# Design review: an antibody Fv against a DUF2171 domain-containing protein

The target is a DUF2171 domain-containing protein from Hyphomicrobiales incertae sedis.

Target sequence: MADNEQDLPIRPGMTVVGSDGADIGTVERIRRDQIILSAEDSDDELQHAIPLDWVERVSDEVQLDRSADEAMEEWEELA

Starting Fv, with each chain numbered sequentially: VH: EVQLQQSGPELEKPGASVKISCKASGYTFTDYNINWVKQSNGKSLEWIGNILTYSGGTSYNQKFKGRATLTVDKSSSTAYMQLKSLTSEDSAVYYCARFSFGPLIMDYWGQGTTLTVSS VL: DIQMTQSPASLSASVGETVTITCRASKNIDYILAWYQQKQGKSPQLLVYNAKYLAEGVPSRFSGSGSGTQFSLKINSLQPEDFGSYYCQHSGIRESTFGGGTKLEIK

Co-folded model of the target and the binder:
């Protein structure tokens, strides 16, 4: 079934924020059980991945169950 | 063709444990989650939990936490649900379902596994 | 926690009639609401996702609508194969909640 990408609850371009509301990055895509964040928002120009099970709430933004600092300490760096 | 084939009916006694399997085919197993759902009396649907098929991470309905255990075997594309400390209230049909991350829905369901718990 | 209240619990209708089933969420869930159909003796099957989009192969006589806390499933020109049970559902990644279901019987 083809999804209507622009109406999906978790879609490319959405802002990902920590539990504290701080900006973590922007969704590029979902691969397997991870959200892949855009490298354009990264200081080190690398892509990062966060597990989908960190997602606490989805609205206009993807909100995680931990602070932005905690997420960036625990997230996976993609080569 | 996407298919989720569940193991056959189970008959158990109170206090026992059961493990139900869900074999997936027709898609890349690690691209989707597996959810488990209980249906009581042919009516109400209750979500049991979710398992991330790539990492193995799990989330459970509080009602089943501590009694239900979800696992996967990536090499055989099979998900499992173990339910322990059975009571007659666990008699129900149990479904596995493929969970799609984009729309956040269960798009394909197994055929169901009937569990009967009686003394 | 989000509660889903579905009504009616049961409904009788004749072939050719139009029926509407409703679902109310205890909190704003935007459009993140699905409908499932379960025919007698079968597994549930996805019917509508994200409040209004029909799953592949679902006839256009089905339509979903609503957002926020109030949602409806409408079946125009009811056919014999439409009887069975219908469930609404809201899901996040780590939790999911179903409505209580509506049994649609042929009068």
């Amino acid at each position: 079934m083809a999804d209507n990408e622009q109406d999906l609850p978790i879609r490319p371009g959405m802002t990902v924020v920590g539990s504290d509301g701080a900006d973590i990055g922007t969704v590029e895509r979902i691969r397997r059980d991870q959200i892949i964040l855009s490298a354009e928002d990264s200081d080190d120009e690398l892509q990062h991945a966060i597990p989908l099970d960190w997602v606490e709430r989805v609205s206009d933004e993807v909100q995680l169950d931990r602070s932005a600092d905690e997420a960036m300490e625990e997230w996976e760096e993609l080569a | 063709e996407v298919q989720l084939q569940q193991s056959g009916p189970e008959l158990e006694k109170p206090g026992a444990s059961v493990k139900i399997s869900c074999k997936a085919s027709g898609y890349t197993f690690t691209d989707y989650n597996i959810n488990w759902v209980k249906q009581s009396n042919g009516k109400s649907l209750e979500w049991i939990g979710n398992i991330l098929t790539y990492s193995g991470g799990t989330s459970y309905n509080q009602k089943f936490k501590g009694r239900a255990t979800l696992t996967v075997d990536k090499s055989s594309s099979t998900a499992y649900m173990q339910l322990k400390s059975l009571t007659s209230e666990d008699s129900a049909v149990y479904y596995c379902a493929r969970f799609s991350f984009g729309p956040l829905i269960m798009d394909y369901w197994g055929q169901g596994t009937t569990l009967t718990v009686s003394s | 926690d989000i509660q889903m209240t579905q009504s009616p619990a049961s409904l009788s209708a004749s072939v050719g009639e139009t029926v509407t089933i409703t679902c109310r969420a205890s909190k704003n869930i935007d459009y993140i609401l699905a409908w499932y159909q379960q025919k007698q003796g079968k597994s549930p099957q996805l019917l509508v996702y994200n409040a209004k989009y029909l799953a592949e192969g679902v006839p256009s006589r089905f339509s979903g609508s609503g957002s926020g806390t109030q949602f409806s499933l409408k079946i125009n020109s009811l056919q014999p194969e439409d009887f069975g049970s219908y469930y609404c559902q809201h899901s996040g990644i780590r939790e999911s909640t179903f409505g209580g279901g509506t049994k649609l019987e042929i009068k």

All structures and binding outcomes described here are computed predictions, not measurements.

## Step 1: Heavy-chain T30D and L104H, light-chain E56L and R94Y

Against the starting design, which is the first baseline, these four edits give much weaker predicted binding. In the baseline, light-chain R94 hydrogen-bonds to the backbone of target D53 and forms salt bridges with target E56 and D65, while heavy-chain L104 rests on target P9. The other two positions make little or no contact.

The variant cannot be placed reliably, so its contacts are unknown. Losing a positive charge beside an acidic patch plausibly hurts, but no single edit can be blamed. All four are dropped.

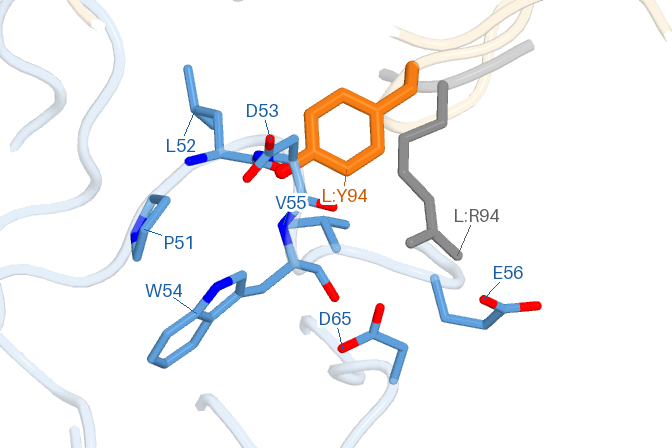
Light-chain R94Y, overlaid on the earlier pose, with the old side chain in gray, the new one in orange and target residues including D53, E56 and D65 in blue. Dashes in these pictures mark polar contacts in a single prediction; the text follows the consensus of the predictions, so the two can differ.

## Step 2: Heavy-chain L52M

Heavy-chain L52M is predicted to favor complex formation. Leucine lies against target D33 and D53. Methionine keeps both contacts and also reaches target L52, probably because it is longer and more flexible. Among the shifts elsewhere, heavy-chain L104 gains contact with target V58. The edit enters the baseline.

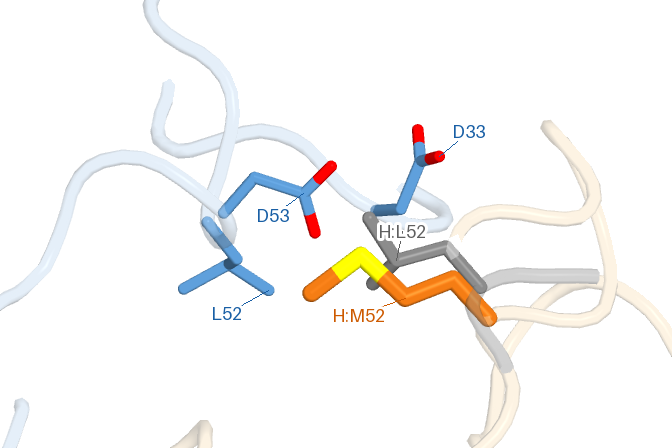
Heavy-chain L52M with target D33, L52 and D53.

## Step 3: Heavy-chain F101Y, G102S and P103R, light-chain I32P

The binder bearing these four edits outperforms the baseline in the predictions. In CDR-H3, Y101 retains phenylalanine's contacts with target I30 and L52 and adds target R32 and D33, a mixed surface that may suit a ring with a polar tip. Heavy-chain S102 preserves a backbone-to-backbone hydrogen bond with target I10, and heavy-chain R103 touches target M1 as well as L8.

Light-chain P32 stays on target V58 but gives up target P9. Nearby, light-chain D30 gains a salt bridge with target R57. All four edits are kept, with their individual contributions unresolved here.

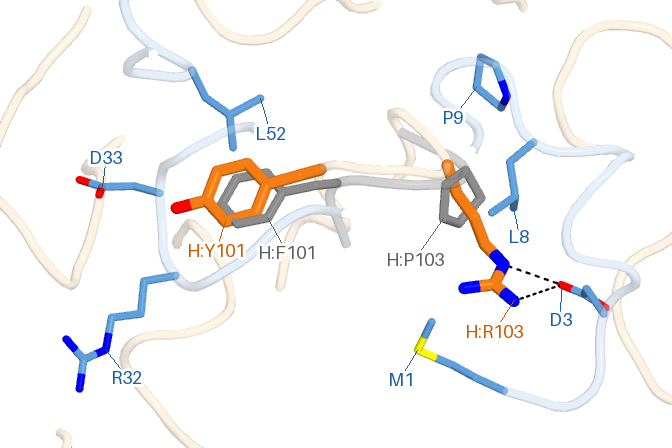
Heavy-chain F101Y and P103R with target residues including M1, L8, R32, D33 and L52.

## Step 4: Heavy-chain S102W

Predicted binding after heavy-chain S102W is weaker. Tryptophan keeps the backbone bond to target I10 and spreads over target L8, I10, R11, P12, V27, R29 and I30, while heavy-chain Y101 loses target D33. The added contact brings no benefit, perhaps because the large ring strains the loop. Serine stays.

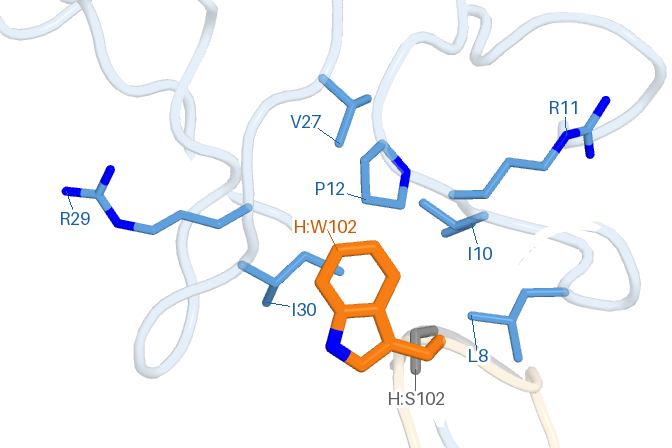
Heavy-chain S102W with target L8, I10, R11, P12, V27, R29 and I30.

## Step 5: Light-chain N28Y

Incorporating light-chain N28Y is expected to reduce affinity sharply. The asparagine's backbone hydrogen-bonds to target R57, whereas tyrosine finds no stable contact. The salt bridge from light-chain D30 to target R57 disappears, as does the bond from heavy-chain S102 to target I10, suggesting a disturbance that spreads beyond CDR-L1. The edit is dropped.

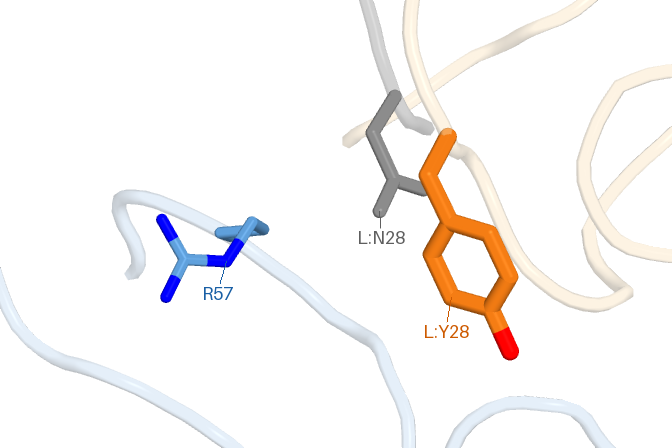
Light-chain N28Y with target R57.

## Step 6: Light-chain R94K

Compared with the baseline, light-chain R94K gives stronger predicted binding. Both residues lie against target D53 and hydrogen-bond to its backbone. Arginine no longer makes its original salt bridges in this baseline, and lysine restores the one to target D65. Its compact charged tip may fit the acidic patch more easily. The edit is carried forward.

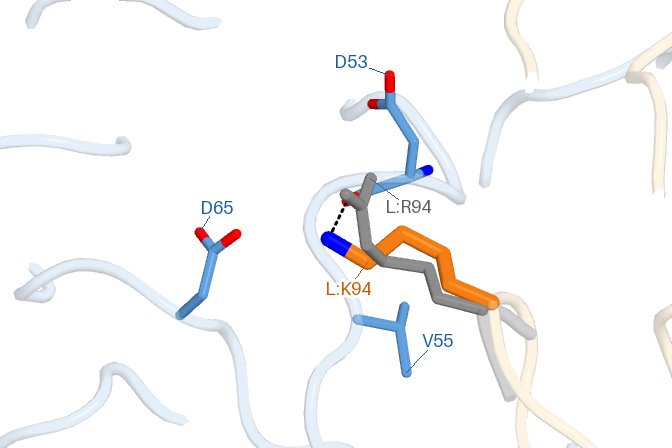
Light-chain R94K with target D53, V55 and D65.

## Step 7: Heavy-chain M52L

Heavy-chain M52L is predicted to strongly disfavor complex formation. Returning to leucine removes the contact with target L52. Although some polar contacts form elsewhere, heavy-chain Y54 loses its hydrogen bond to target R32, and light-chain D30 loses its salt bridge to target R57. The result agrees with step 2, and methionine stays.

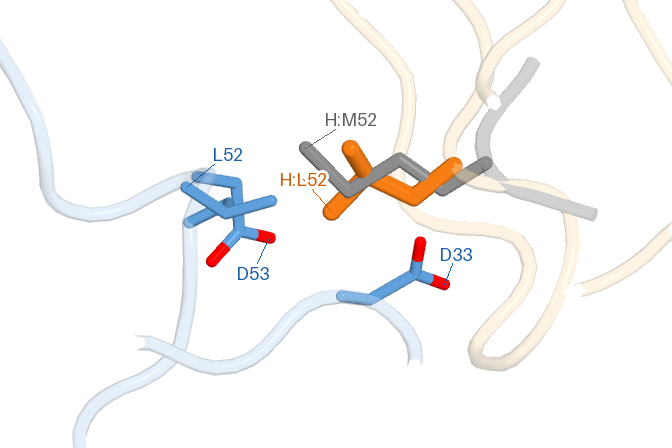
Heavy-chain M52L with target D33, L52 and D53.

## Step 8: Heavy-chain Y54G

The binder bearing heavy-chain Y54G falls far below the baseline in the predictions. Tyrosine covers target R32 and D33 and hydrogen-bonds to the arginine. The variant has no dependable modelled pose, but glycine has no side chain to supply these interactions, which probably accounts for the loss. Tyrosine is retained.

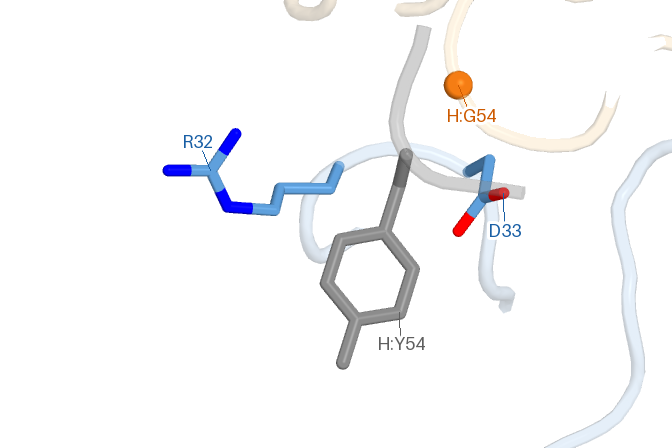
Heavy-chain Y54G with target R32 and D33.

## Step 9: Heavy-chain S102G

Modelled binding after heavy-chain S102G is much weaker. The backbone bond to target I10 is lost, and glycine only grazes target L8, P9, I10 and I30. Glycine makes that bond before step 3, so the need for serine may depend on the edited loop around it, where glycine could be too flexible. Serine stays.

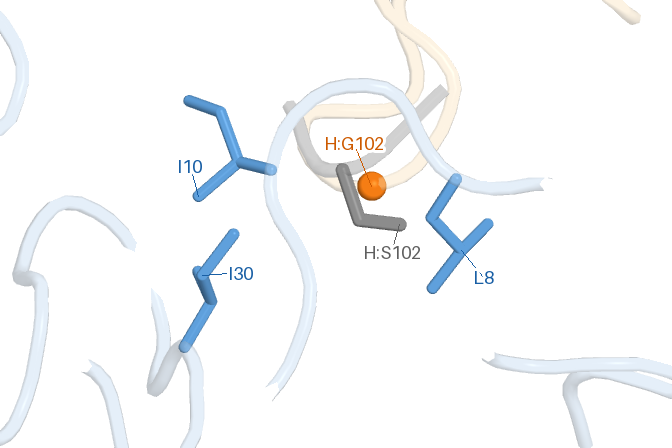
Heavy-chain S102G with target L8, I10 and I30.

## Step 10: Heavy-chain S55Q and I105V, light-chain D30T and E56Q

Incorporating these four edits is expected to reduce affinity greatly. Heavy-chain Q55 still touches target D33 but lacks serine's hydrogen bonds to it. Light-chain T30 trades the salt bridge with target R57 for simple packing and a backbone bond to target V58. The other two positions have no lasting contact before or after.

Heavy-chain S102 also loses its bond to target I10. The lost polar interactions are a likely cause, though the edits cannot be separated. None is kept.

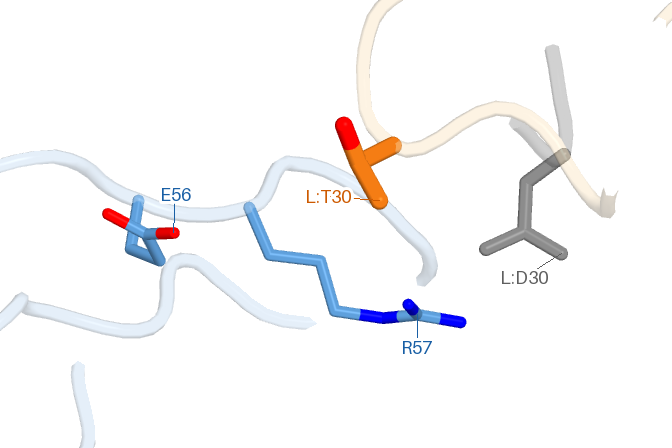
Light-chain D30T with target E56 and R57, the old binder overlaid on the new pose.

## Step 11: Heavy-chain M52Y and S102Y, light-chain D30H and P32S

Relative to the baseline, this combination gives far weaker predicted binding. Heavy-chain Y52 reaches the same residues as methionine, but heavy-chain Y102 bonds to the backbone of target I30 in place of I10. Light-chain H30 keeps target S59 without the salt bridge to target R57, and light-chain S32 scarcely reaches target V58. Any of these changes could contribute, and the baseline stands.

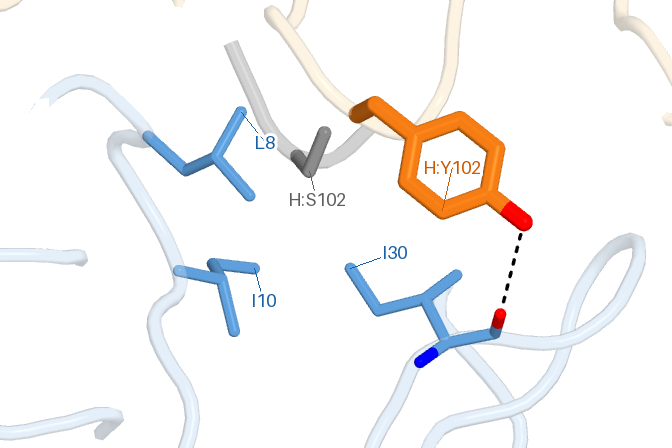
Heavy-chain S102Y with target L8, I10 and I30.

## Step 12: Heavy-chain L104V

Heavy-chain L104V is computed to disfavor complex formation by a wide margin. Leucine spans target P9 and V58, while valine touches target P9 and I10. Both are hydrophobic, so the likely problem is that valine is too short to reach target V58. Leucine is retained.

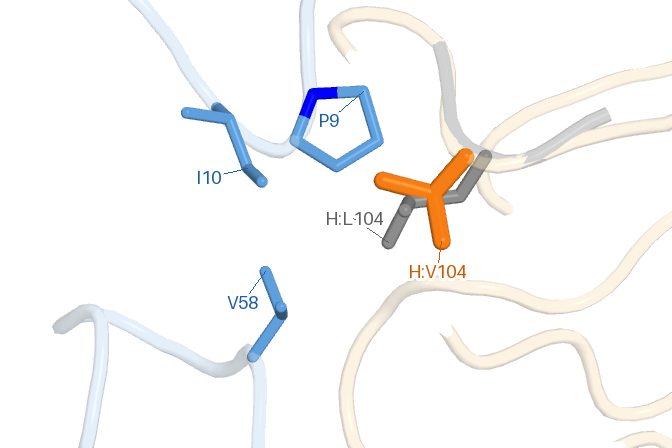
Heavy-chain L104V with target P9, I10 and V58.

## Step 13: Light-chain N28F

The binder bearing light-chain N28F is predicted to perform far worse than the baseline. Both residues only brush target R57, yet light-chain D30 loses its salt bridge to that arginine, as in step 5. An aromatic ring here may disturb how CDR-L1 presents the aspartate. The edit is dropped.

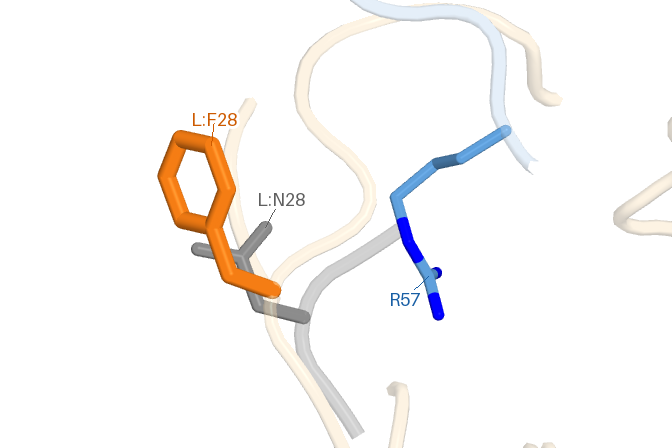
Light-chain N28F with target R57.

## Step 14: Light-chain Y31W

Predicted binding after light-chain Y31W is weaker. Either ring makes only marginal contact with target D60, so the contacts do not explain the result. Tyrosine stays.

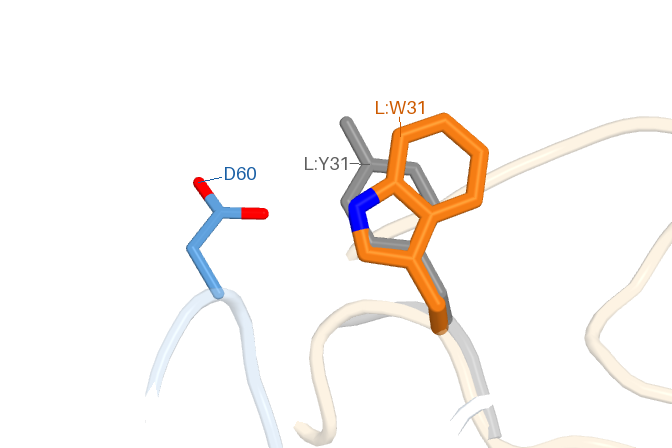
Light-chain Y31W with target D60.

## Step 15: Light-chain G92L

Incorporating light-chain G92L is expected to boost affinity. Glycine makes no consistent contact, whereas leucine joins light-chain P32 and heavy-chain L104 around target V58. Heavy-chain L104 also gains target I10, although light-chain N50 loses a hydrogen bond to target D7. Fuller burial of the target valine is a plausible reason for the gain. The edit enters the baseline.

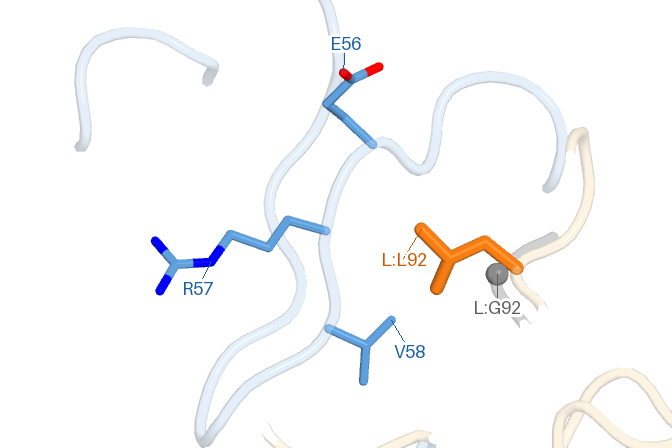
Light-chain G92L with target E56, R57 and V58.

## Step 16: Heavy-chain N33G

Against the baseline, heavy-chain N33G gives stronger predicted binding. Neither residue holds a contact with the target, and the only change is that heavy-chain R103 leaves target D3. The contacts offer no explanation, so the effect may be indirect. The edit is kept.

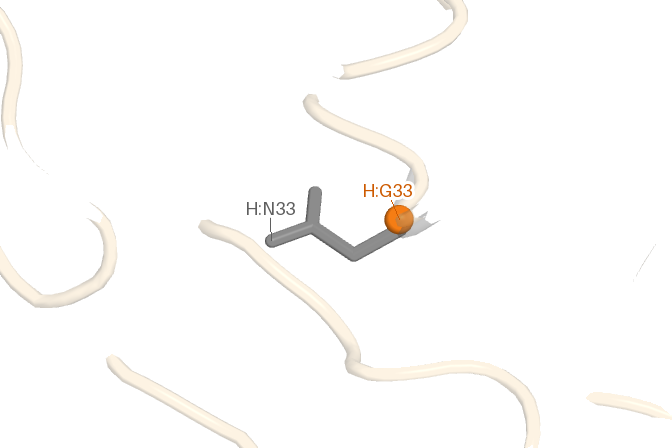
Heavy-chain N33G, with no target residue near enough to be drawn.

## The resulting design

The best design carries heavy-chain N33G, L52M, F101Y, G102S and P103R with light-chain I32P, G92L and R94K. It is predicted to bind far better than the starting Fv, and its interface is modelled with confidence.

Final sequence: VH: EVQLQQSGPELEKPGASVKISCKASGYTFTDYGINWVKQSNGKSLEWIGNIMTYSGGTSYNQKFKGRATLTVDKSSSTAYMQLKSLTSEDSAVYYCARFSYSRLIMDYWGQGTTLTVSS VL: DIQMTQSPASLSASVGETVTITCRASKNIDYPLAWYQQKQGKSPQLLVYNAKYLAEGVPSRFSGSGSGTQFSLKINSLQPEDFGSYYCQHSLIKESTFGGGTKLEIK

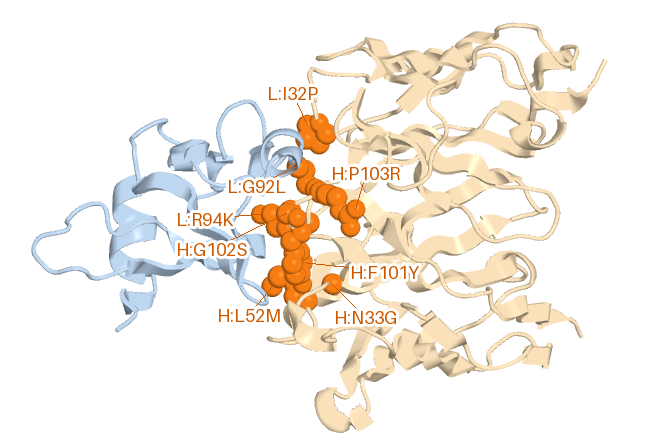
The final complex, with the target in pale blue, the binder in pale orange and the side chains that differ from the start as orange spheres.

## What this target wants from a binder

The predictions favor hydrophobic side chains with enough reach. Leucines at heavy-chain 104 and light-chain 92 cover target V58, while heavy-chain Y101 and light-chain I93 meet target L52. Methionine is preferred to leucine at heavy-chain 52, although its extra contact with target L52 is absent from the final model.

They also favor matched polar partners. Heavy-chain Y54 engages target R32 and D33, and heavy-chain S55 hydrogen-bonds to that aspartate. Lysine at light-chain 94 faces acidic target D53, E56 and D65, while aspartate at light-chain 30 pairs with target R57. That salt bridge vanishes in several of the large predicted losses, though the aspartate is never edited alone. Serine is the best residue tried at heavy-chain 102, whose backbone bonds to target I10, and glycine is favored over asparagine at heavy-chain 33 for reasons that remain unclear.

The predictions argue against aromatics at light-chain 28, tryptophan at light-chain 31, glycine or bulky rings at heavy-chain 102, and shortening heavy-chain Y54 or L104. Extra contact alone does not ensure better predicted binding, and even a position that hardly meets the target can cost a neighbor its salt bridge.